# Designing a minibinder for peptide-methionine (R)-S-oxide reductase

The target is a bacterial peptide-methionine (R)-S-oxide reductase.

Target sequence: MKKDKEYWKKNLDKMSYEVLRNAATEMPFSGKYNMFFDNGLYKCKGCGNVLFDSKSKFDSGCGWPSFDECIKGSIIYKEDNSLNRKRTEILCSNCDGHLGHVFDDGPTETGLRYCVNSASLNFKKD

Starting binder sequence: QLEGLSPKQRKIAEAAEKVAEEQMKIVEKLAKKAKKEGMSYEELSKEVQKSLEKTGLQEELEELLEKLYEEGLEELAKYILYKVYQQ

This is the structural model for those sequences.
């Protein structure tokens, strides 16, 4: 999905635009989905692509929504070597919107922790 | 990272970093209070949100980051947030 900057600015609130399009990071503990555990699906706020199921969500204590698994094919992975750290950036596979990072320190059977900005997500209740 | 910036661009970048650091000082203070008082993470998240609104720091940071984006300094803006917030 390709859209220009004016489309995204018109259709996203400021924080969601900055996260999805400019890879900004929301302040920890500030996101509305940080301590939110209702049953449903998490979609890309930019394009509506289904990214996570609430069943994969867990409380990491890190200050951002955390998931141990993504919907198959919904995420693009990109190496991020900034800050003298080797991290894996996660992007929406449909619109390339920045979501956050994934780590190998997850506490569940998958061993993964998708650390995602609330501003990149829109929740749809079951 | 600051190399090759105009004096104006440097001031914007330094201001953005300073505002983000002020936010994190508030978060760290609230996190220490939460641990000491046995607050839940949910209560902490609500207190952080209230503080962001009360201080105006989030709005100030967004304006400074937008100026960096308009100057073509998107990578610097991203670096500042990654450095300070450490997601």
């Amino acid at each position: 999905m390709k859209k220009d900057k004016e489309y995204w600015k018109k259709n996203l609130d400021k924080m969601s635009y900055e996260v999805l399009r400019n890879a900004a990071t929301e302040m920890p503990f500030s996101g509305k989905y940080n301590m939110f555990f209702d049953n449903g699906l998490y979609k890309c706020k930019g394009c509506g692509n289904v990214l996570f199921d609430s069943k994969s969500k867990f409380d990491s204590g890190c200050g951002w929504p955390s998931f141990d698994e993504c919907i198959k094919g919904s995420i693009i992975y990109k190496e991020d070597n900034s800050l003298n750290r080797k991290r894996t950036e996660i992007l929406c596979s449909n619109c390339d919107g920045h979501l956050g990072h994934v780590f190998d320190d997850g506490p569940t059977e998958t061993g993964l922790r998708y650390c995602v900005n609330s501003a990149s997500l829109n929740f749809k209740k079951d | 990272q600051l190399e090759g910036l105009s004096p104006k661009q440097r001031k914007i970048a330094e201001a953005a970093e300073k505002v983000a650091e002020e936010q994190m000082k508030i978060v760290e203070k609230l996190a220490k209070k939460a641990k000491k008082e046995g607050m839940s993470y949910e209560e902490l998240s609500k207190e952080v949100q209230k503080s962001l609104e009360k201080t105006g720091l989030q709005e100030e940071l967004e304006e400074l980051l937008e100026k960096l984006y308009e100057e073509g300094l998107e990578e610097l803006a991203k670096y500042i947030l990654y450095k300070v917030y450490q997601q």

Every structure and binding outcome described here is a computational prediction rather than a measurement.

## Candidate 1: Glu42→Leu

The predicted effect of Glu42→Leu is negative. Glu42, in the binder's second helix, rests against the target's Met35. Leucine might seem a natural partner for methionine, but the complex can no longer be modelled reliably, and the cause is unclear. The starting design remains the running best.

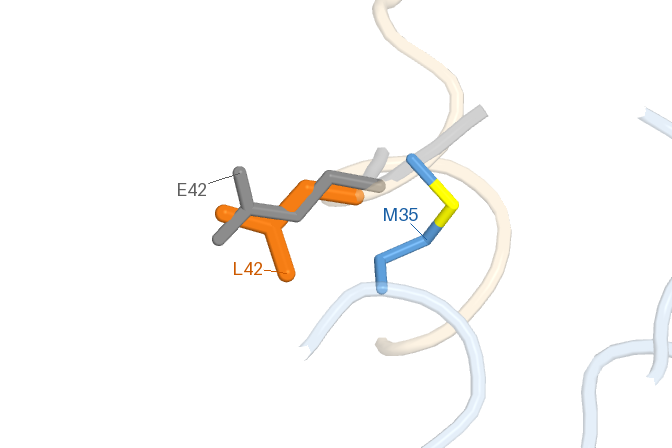
Glu42→Leu beside target Met35, with the old side chain in gray, the new one in orange and target residues in blue. Each close-up shows one of several predicted models, with close polar atoms joined by dashes; the text goes by what most predictions agree on, which may be fewer bonds.

## Candidate 2: Glu62→Gln/Tyr85→Phe

Glu62→Gln/Tyr85→Phe is predicted to be tolerated, with no clear gain, and is not kept. In helix 3, Gln62 retains contact with target Lys14 but loses Met15. In helix 4, Phe85 covers the same target loop as tyrosine, Thr25 through Pro28, suggesting that the ring matters more than its hydroxyl.

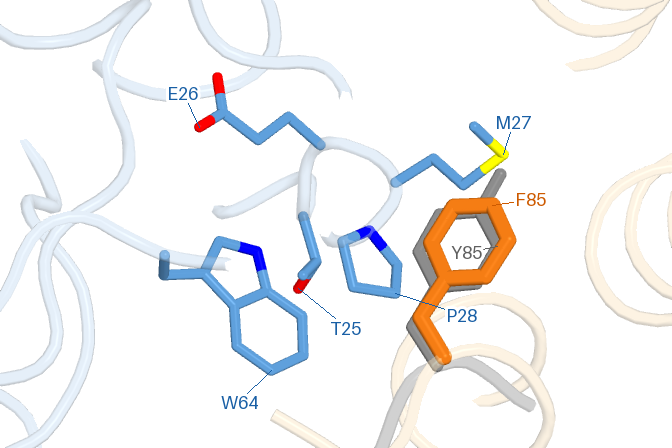
Tyr85→Phe with target Thr25, Glu26, Met27, Pro28 and Trp64.

## Candidate 3: Tyr41→Leu/Gln86→Tyr

With Tyr41→Leu/Gln86→Tyr, the design is expected to be a weaker binder. Tyr41 in helix 2 reaches target Phe29, Met35 and Gly61, whereas leucine reaches only Met35. Position 86, in the binder's tail, only grazes the target with either side chain. Neither change is isolated, and both are dropped.

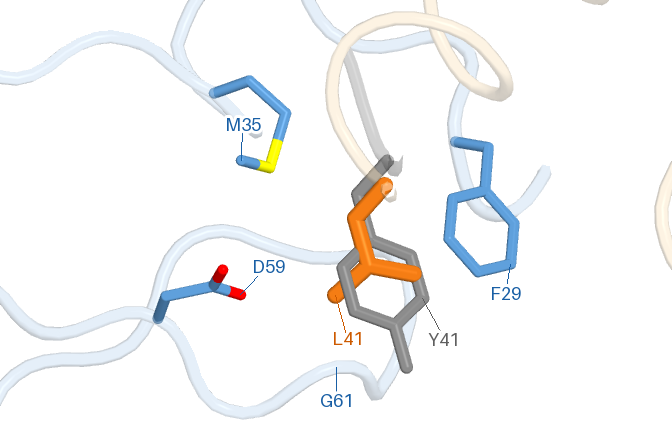
Tyr41→Leu with target Phe29, Met35, Asp59 and Gly61.

## Candidate 4: Leu44→Ala/Tyr69→Thr

Leu44→Ala/Tyr69→Thr is predicted to be damaging. Leu44 in helix 2 lies against target Phe29, while Tyr69 in helix 3 hydrogen-bonds to target Glu18 and touches Asn22. No dependable binding arrangement emerges. Both replacements are shorter, so either could leave its partners out of reach.

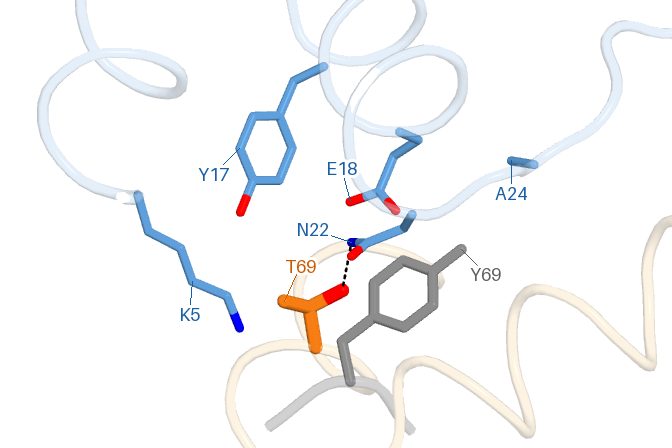
Tyr69→Thr with target Tyr17, Glu18, Asn22 and Ala24.

## Candidate 5: Ser45→Ala/Val48→Ile

For Ser45→Ala/Val48→Ile, both in helix 2, the predicted effect is negative. Ser45 hydrogen-bonds to target Asn34 and the backbone of Phe29, whose side chain meets the binder's Val48. Alanine cannot make these bonds, and isoleucine adds bulk, but the modelled complex is too uncertain to show which matters.

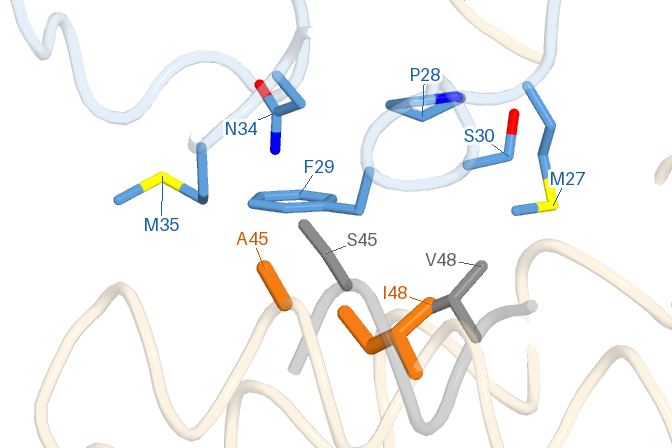
Ser45→Ala/Val48→Ile with target Met27, Phe29, Ser30 and Asn34.

## Candidate 6: Tyr41→Phe/Glu66→Asn

Weaker binding is expected from Tyr41→Phe/Glu66→Asn, and the binder's placement becomes uncertain. Phenylalanine keeps the ring near target Met35 but removes the polar tip. In helix 3, asparagine removes a negative charge at the fringe of target Lys14. Either loss could contribute.

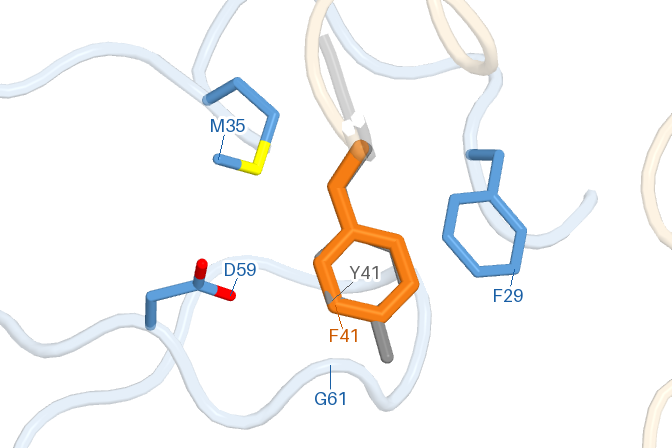
Tyr41→Phe with target Phe29, Met35, Asp59 and Gly61.

## Candidate 7: Ser45→Ala/Glu63→Lys

Ser45→Ala/Glu63→Lys is predicted to be damaging, again without a reliable model of the complex. Glu63 in helix 3 only brushes target Lys14, though a lysine there could repel it. Two weaker candidates now share Ala45, which suggests, without proving, that this position needs its hydrogen bonds.

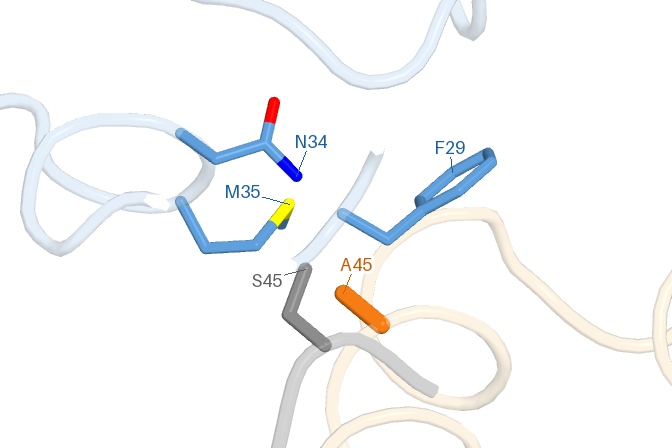
Ser45→Ala with target Phe29, Asn34 and Met35.

## Candidate 8: Tyr79→Phe/Gln87→His

The predicted effect of Tyr79→Phe/Gln87→His is strongly negative. Tyr79 in helix 4 touches target Leu83. The binder's terminal Gln87 nestles against target Thr25, Trp64 and Cys115, hydrogen-bonding to Asn117 and, through its backbone, to target Arg87. A rigid histidine ring may not reproduce this fit, but the paired changes and an uncertain model leave that open.

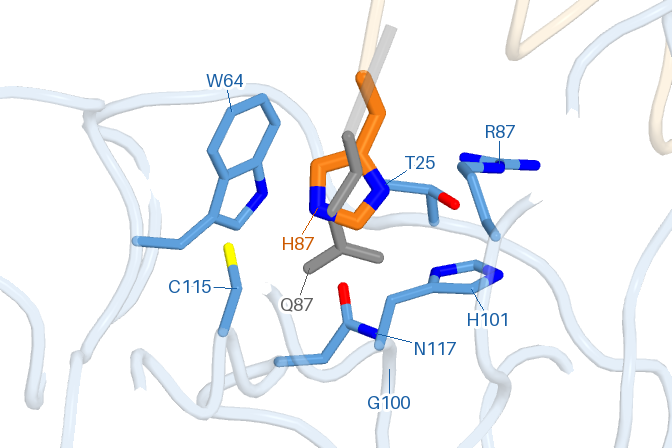
Gln87→His with target Thr25, Trp64, Arg87, Cys115 and Asn117.

## Candidate 9: Ser45→Gln/Glu74→Ser

Ser45→Gln/Glu74→Ser is predicted to be advantageous. Gln45 keeps the hydrogen bond to target Asn34, exchanges the bond to Phe29's backbone for bonds to the backbones of Gly31 and Met35, and lies against Phe29, Asn34 and Met35. In helix 4, Ser74 gives up a marginal contact with target Asn22.

The longer reach of the glutamine amide plausibly explains the gain, although it is not tested alone. This candidate becomes the running best.

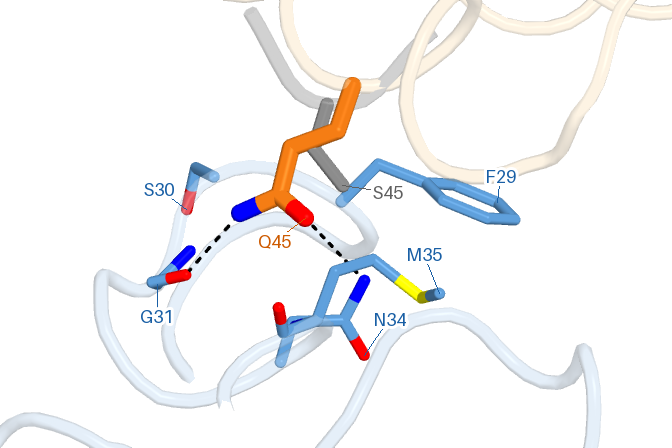
Ser45→Gln with target Phe29, Gly31, Asn34 and Met35.

## Candidate 10: Tyr85→His

Tyr85→His is expected to give a much weaker binder. Tyrosine spreads across target Thr25 through Pro28, and with histidine the binder finds no convincing position. Since phenylalanine is tolerated, the likely requirement is a broad, hydrophobic ring, which the smaller, more polar imidazole does not supply.

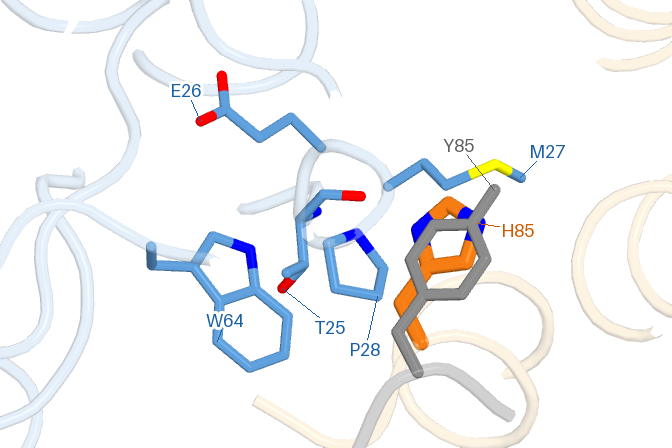
Tyr85→His with target Thr25, Glu26, Met27, Pro28 and Trp64.

## Candidate 11: Ser74→Ala/Leu81→Arg

Ser74→Ala/Leu81→Arg is predicted to be severely damaging, leaving no trustworthy complex. Ser74 has no consistent target contact, whereas Leu81, further along helix 4, sits against target Ala24 and Thr25. Placing a long, charged side chain against these small residues is the likelier cause.

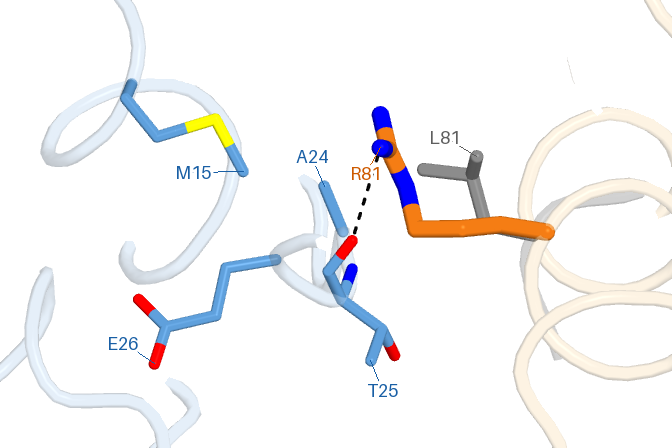
Leu81→Arg with target Met15, Ala24, Thr25 and Glu26.

## Candidate 12: Gln87→Phe

Gln87→Phe has a negative predicted effect. Phenylalanine preserves the contacts with target Thr25, Trp64 and Cys115 and the backbone bond to target Arg87, and also reaches Gly100 and His101. However, it loses the hydrogen bond to Asn117. The extra packing apparently cannot replace a well-placed amide.

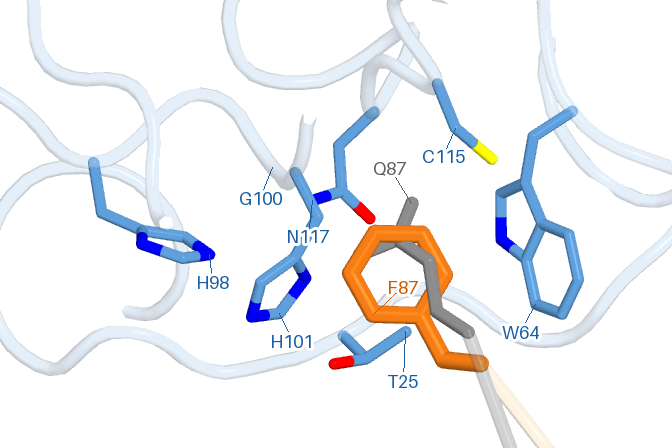
Gln87→Phe with target Thr25, Trp64, Gly100, His101, Cys115 and Asn117.

## Candidate 13: Leu52→Met/Tyr79→Leu

Leu52→Met/Tyr79→Leu is expected to be a stronger binder and becomes the running best. Met52 in helix 2 meets target Met27, as leucine does, perhaps adapting better through its flexibility. Tyr79 lies against target Ser82 in the previous running best, while Leu79 only skims Ser82 and Leu83. Contacts elsewhere are both gained and lost, and they offer no clear explanation.

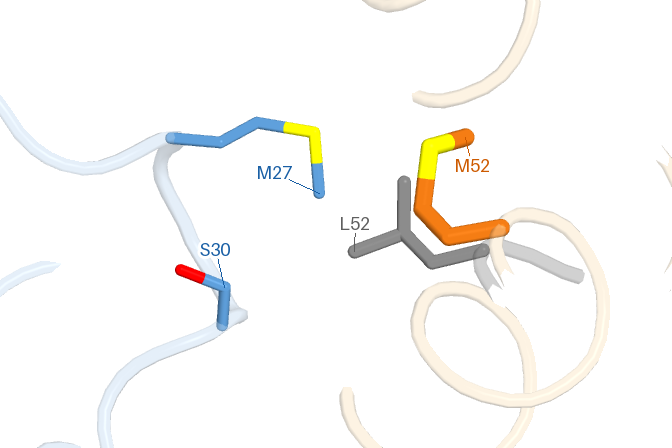
Leu52→Met with target Met27 and Ser30.

## Candidate 14: Met52→Ile/Tyr85→Arg

A strongly negative effect is predicted for Met52→Ile/Tyr85→Arg, and the binding geometry becomes unreliable. Tyr85 now contacts target Trp64 as well as Thr25 through Pro28. Replacing its ring with a charged chain probably does the most harm, in keeping with the histidine result, though branched isoleucine may also fit target Met27 poorly.

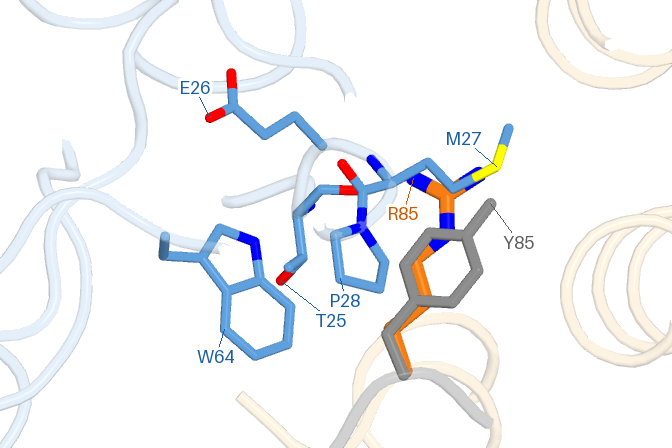
Tyr85→Arg with target Thr25, Glu26, Met27, Pro28 and Trp64.

## Candidate 15: Met52→Leu/Tyr82→Phe

Met52→Leu/Tyr82→Phe is predicted to weaken binding. Leu52 still touches target Met27, and Phe82 in helix 4 still meets target Arg87 and His101. The binder's Tyr69 even regains its hydrogen bond to target Glu18. The contacts therefore do not explain the decline, and Met52 and Tyr82 stay.

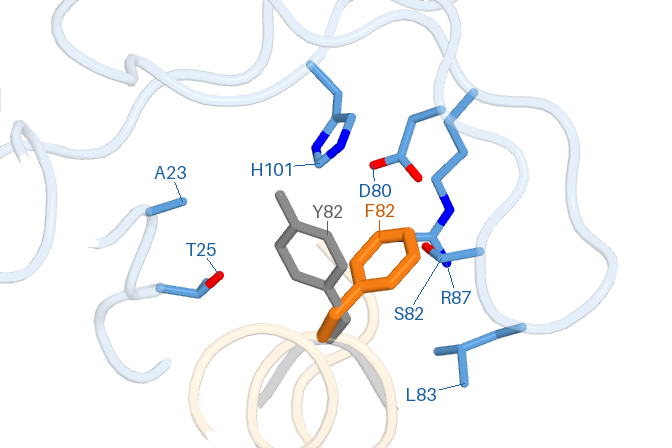
Tyr82→Phe with target Ala23, Leu83, Arg87 and His101.

## Candidate 16: Tyr41→Gln

Tyr41→Gln is predicted to be advantageous and gives the new running best. Glutamine keeps the contact with target Met35 but gives up Asp59 and Gly61. Leucine also reaches only Met35, yet it appears in a weaker candidate, as does phenylalanine. This site may prefer a polar tip, although those earlier candidates carry second changes and lack Gln45.

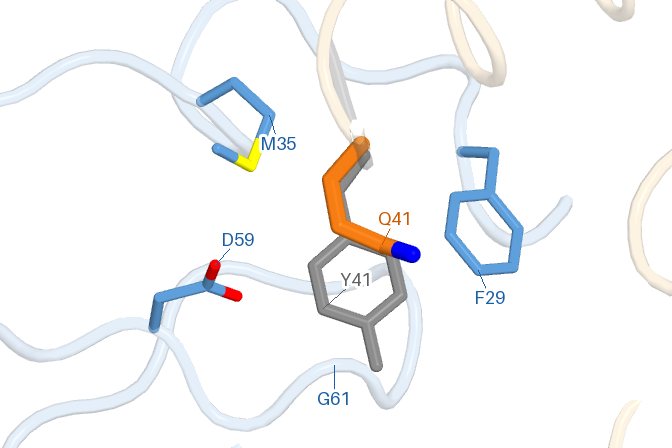
Tyr41→Gln with target Phe29, Met35, Asp59 and Gly61.

## Candidate 17: Gln23→Ile/Gln49→Asn

With Gln23→Ile/Gln49→Asn, a much weaker binder is expected. In helix 1, Ile23 preserves the contact with target Met27. In helix 2, Asn49 loses glutamine's hydrogen bond to the backbone of target Ser30, probably because it is one methylene shorter. The binder's Gln45 also loses packing against target Asn34, and its Glu66 loses a salt bridge to target Lys14. Neither change is kept.

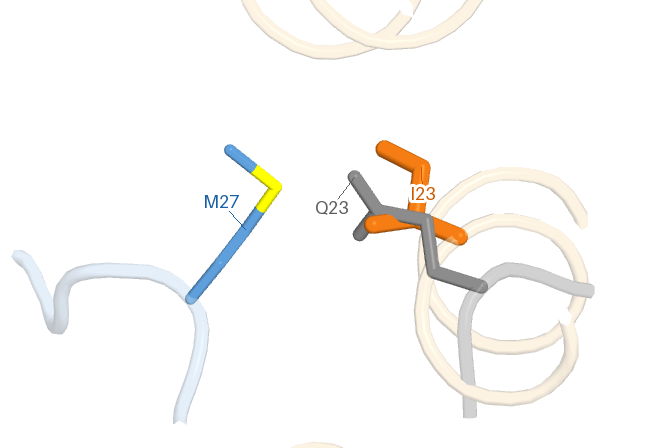
Gln23→Ile beside target Met27.

## The final design

Candidate 16 is the best overall, carrying Tyr41→Gln/Ser45→Gln/Leu52→Met/Glu74→Ser/Tyr79→Leu. Its interface is modelled with confidence, and it is predicted to bind far better than the starting design.

Final binder sequence: QLEGLSPKQRKIAEAAEKVAEEQMKIVEKLAKKAKKEGMSQEELQKEVQKSMEKTGLQEELEELLEKLYEEGLSELAKLILYKVYQQ

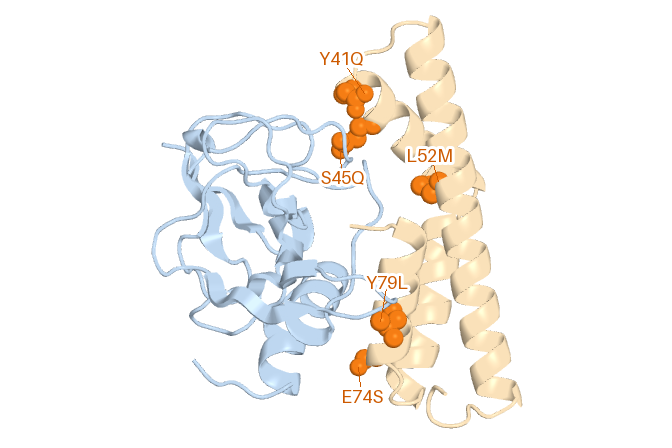
The final complex, with the target in pale blue, the binder in pale orange and side chains that differ from the start as orange spheres.

## What the target wants from a binder

The predictions favor mostly hydrophobic cover for the target loop from Ala24 to Phe29. Binder position 85 needs a broad aromatic ring, tyrosine or phenylalanine, and the models disfavor histidine or arginine there. The best design also places Leu81 against target Ala24 and Thr25, Met52 against Met27, and Leu44 and Val48 against Phe29. Charge at 81 and a smaller residue at 44 look risky, though each is tested only alongside another change.

Around this patch, the predictions favor glutamines that reach polar partners: Gln45 for target Asn34 and the Gly31 backbone, Gln49 for the Ser30 backbone, and Gln87 for Asn117. Glutamine is also preferred at 41, beside target Met35. The changes to avoid are those that remove or shorten these polar side chains, or that add nonpolar contact at the cost of a hydrogen bond.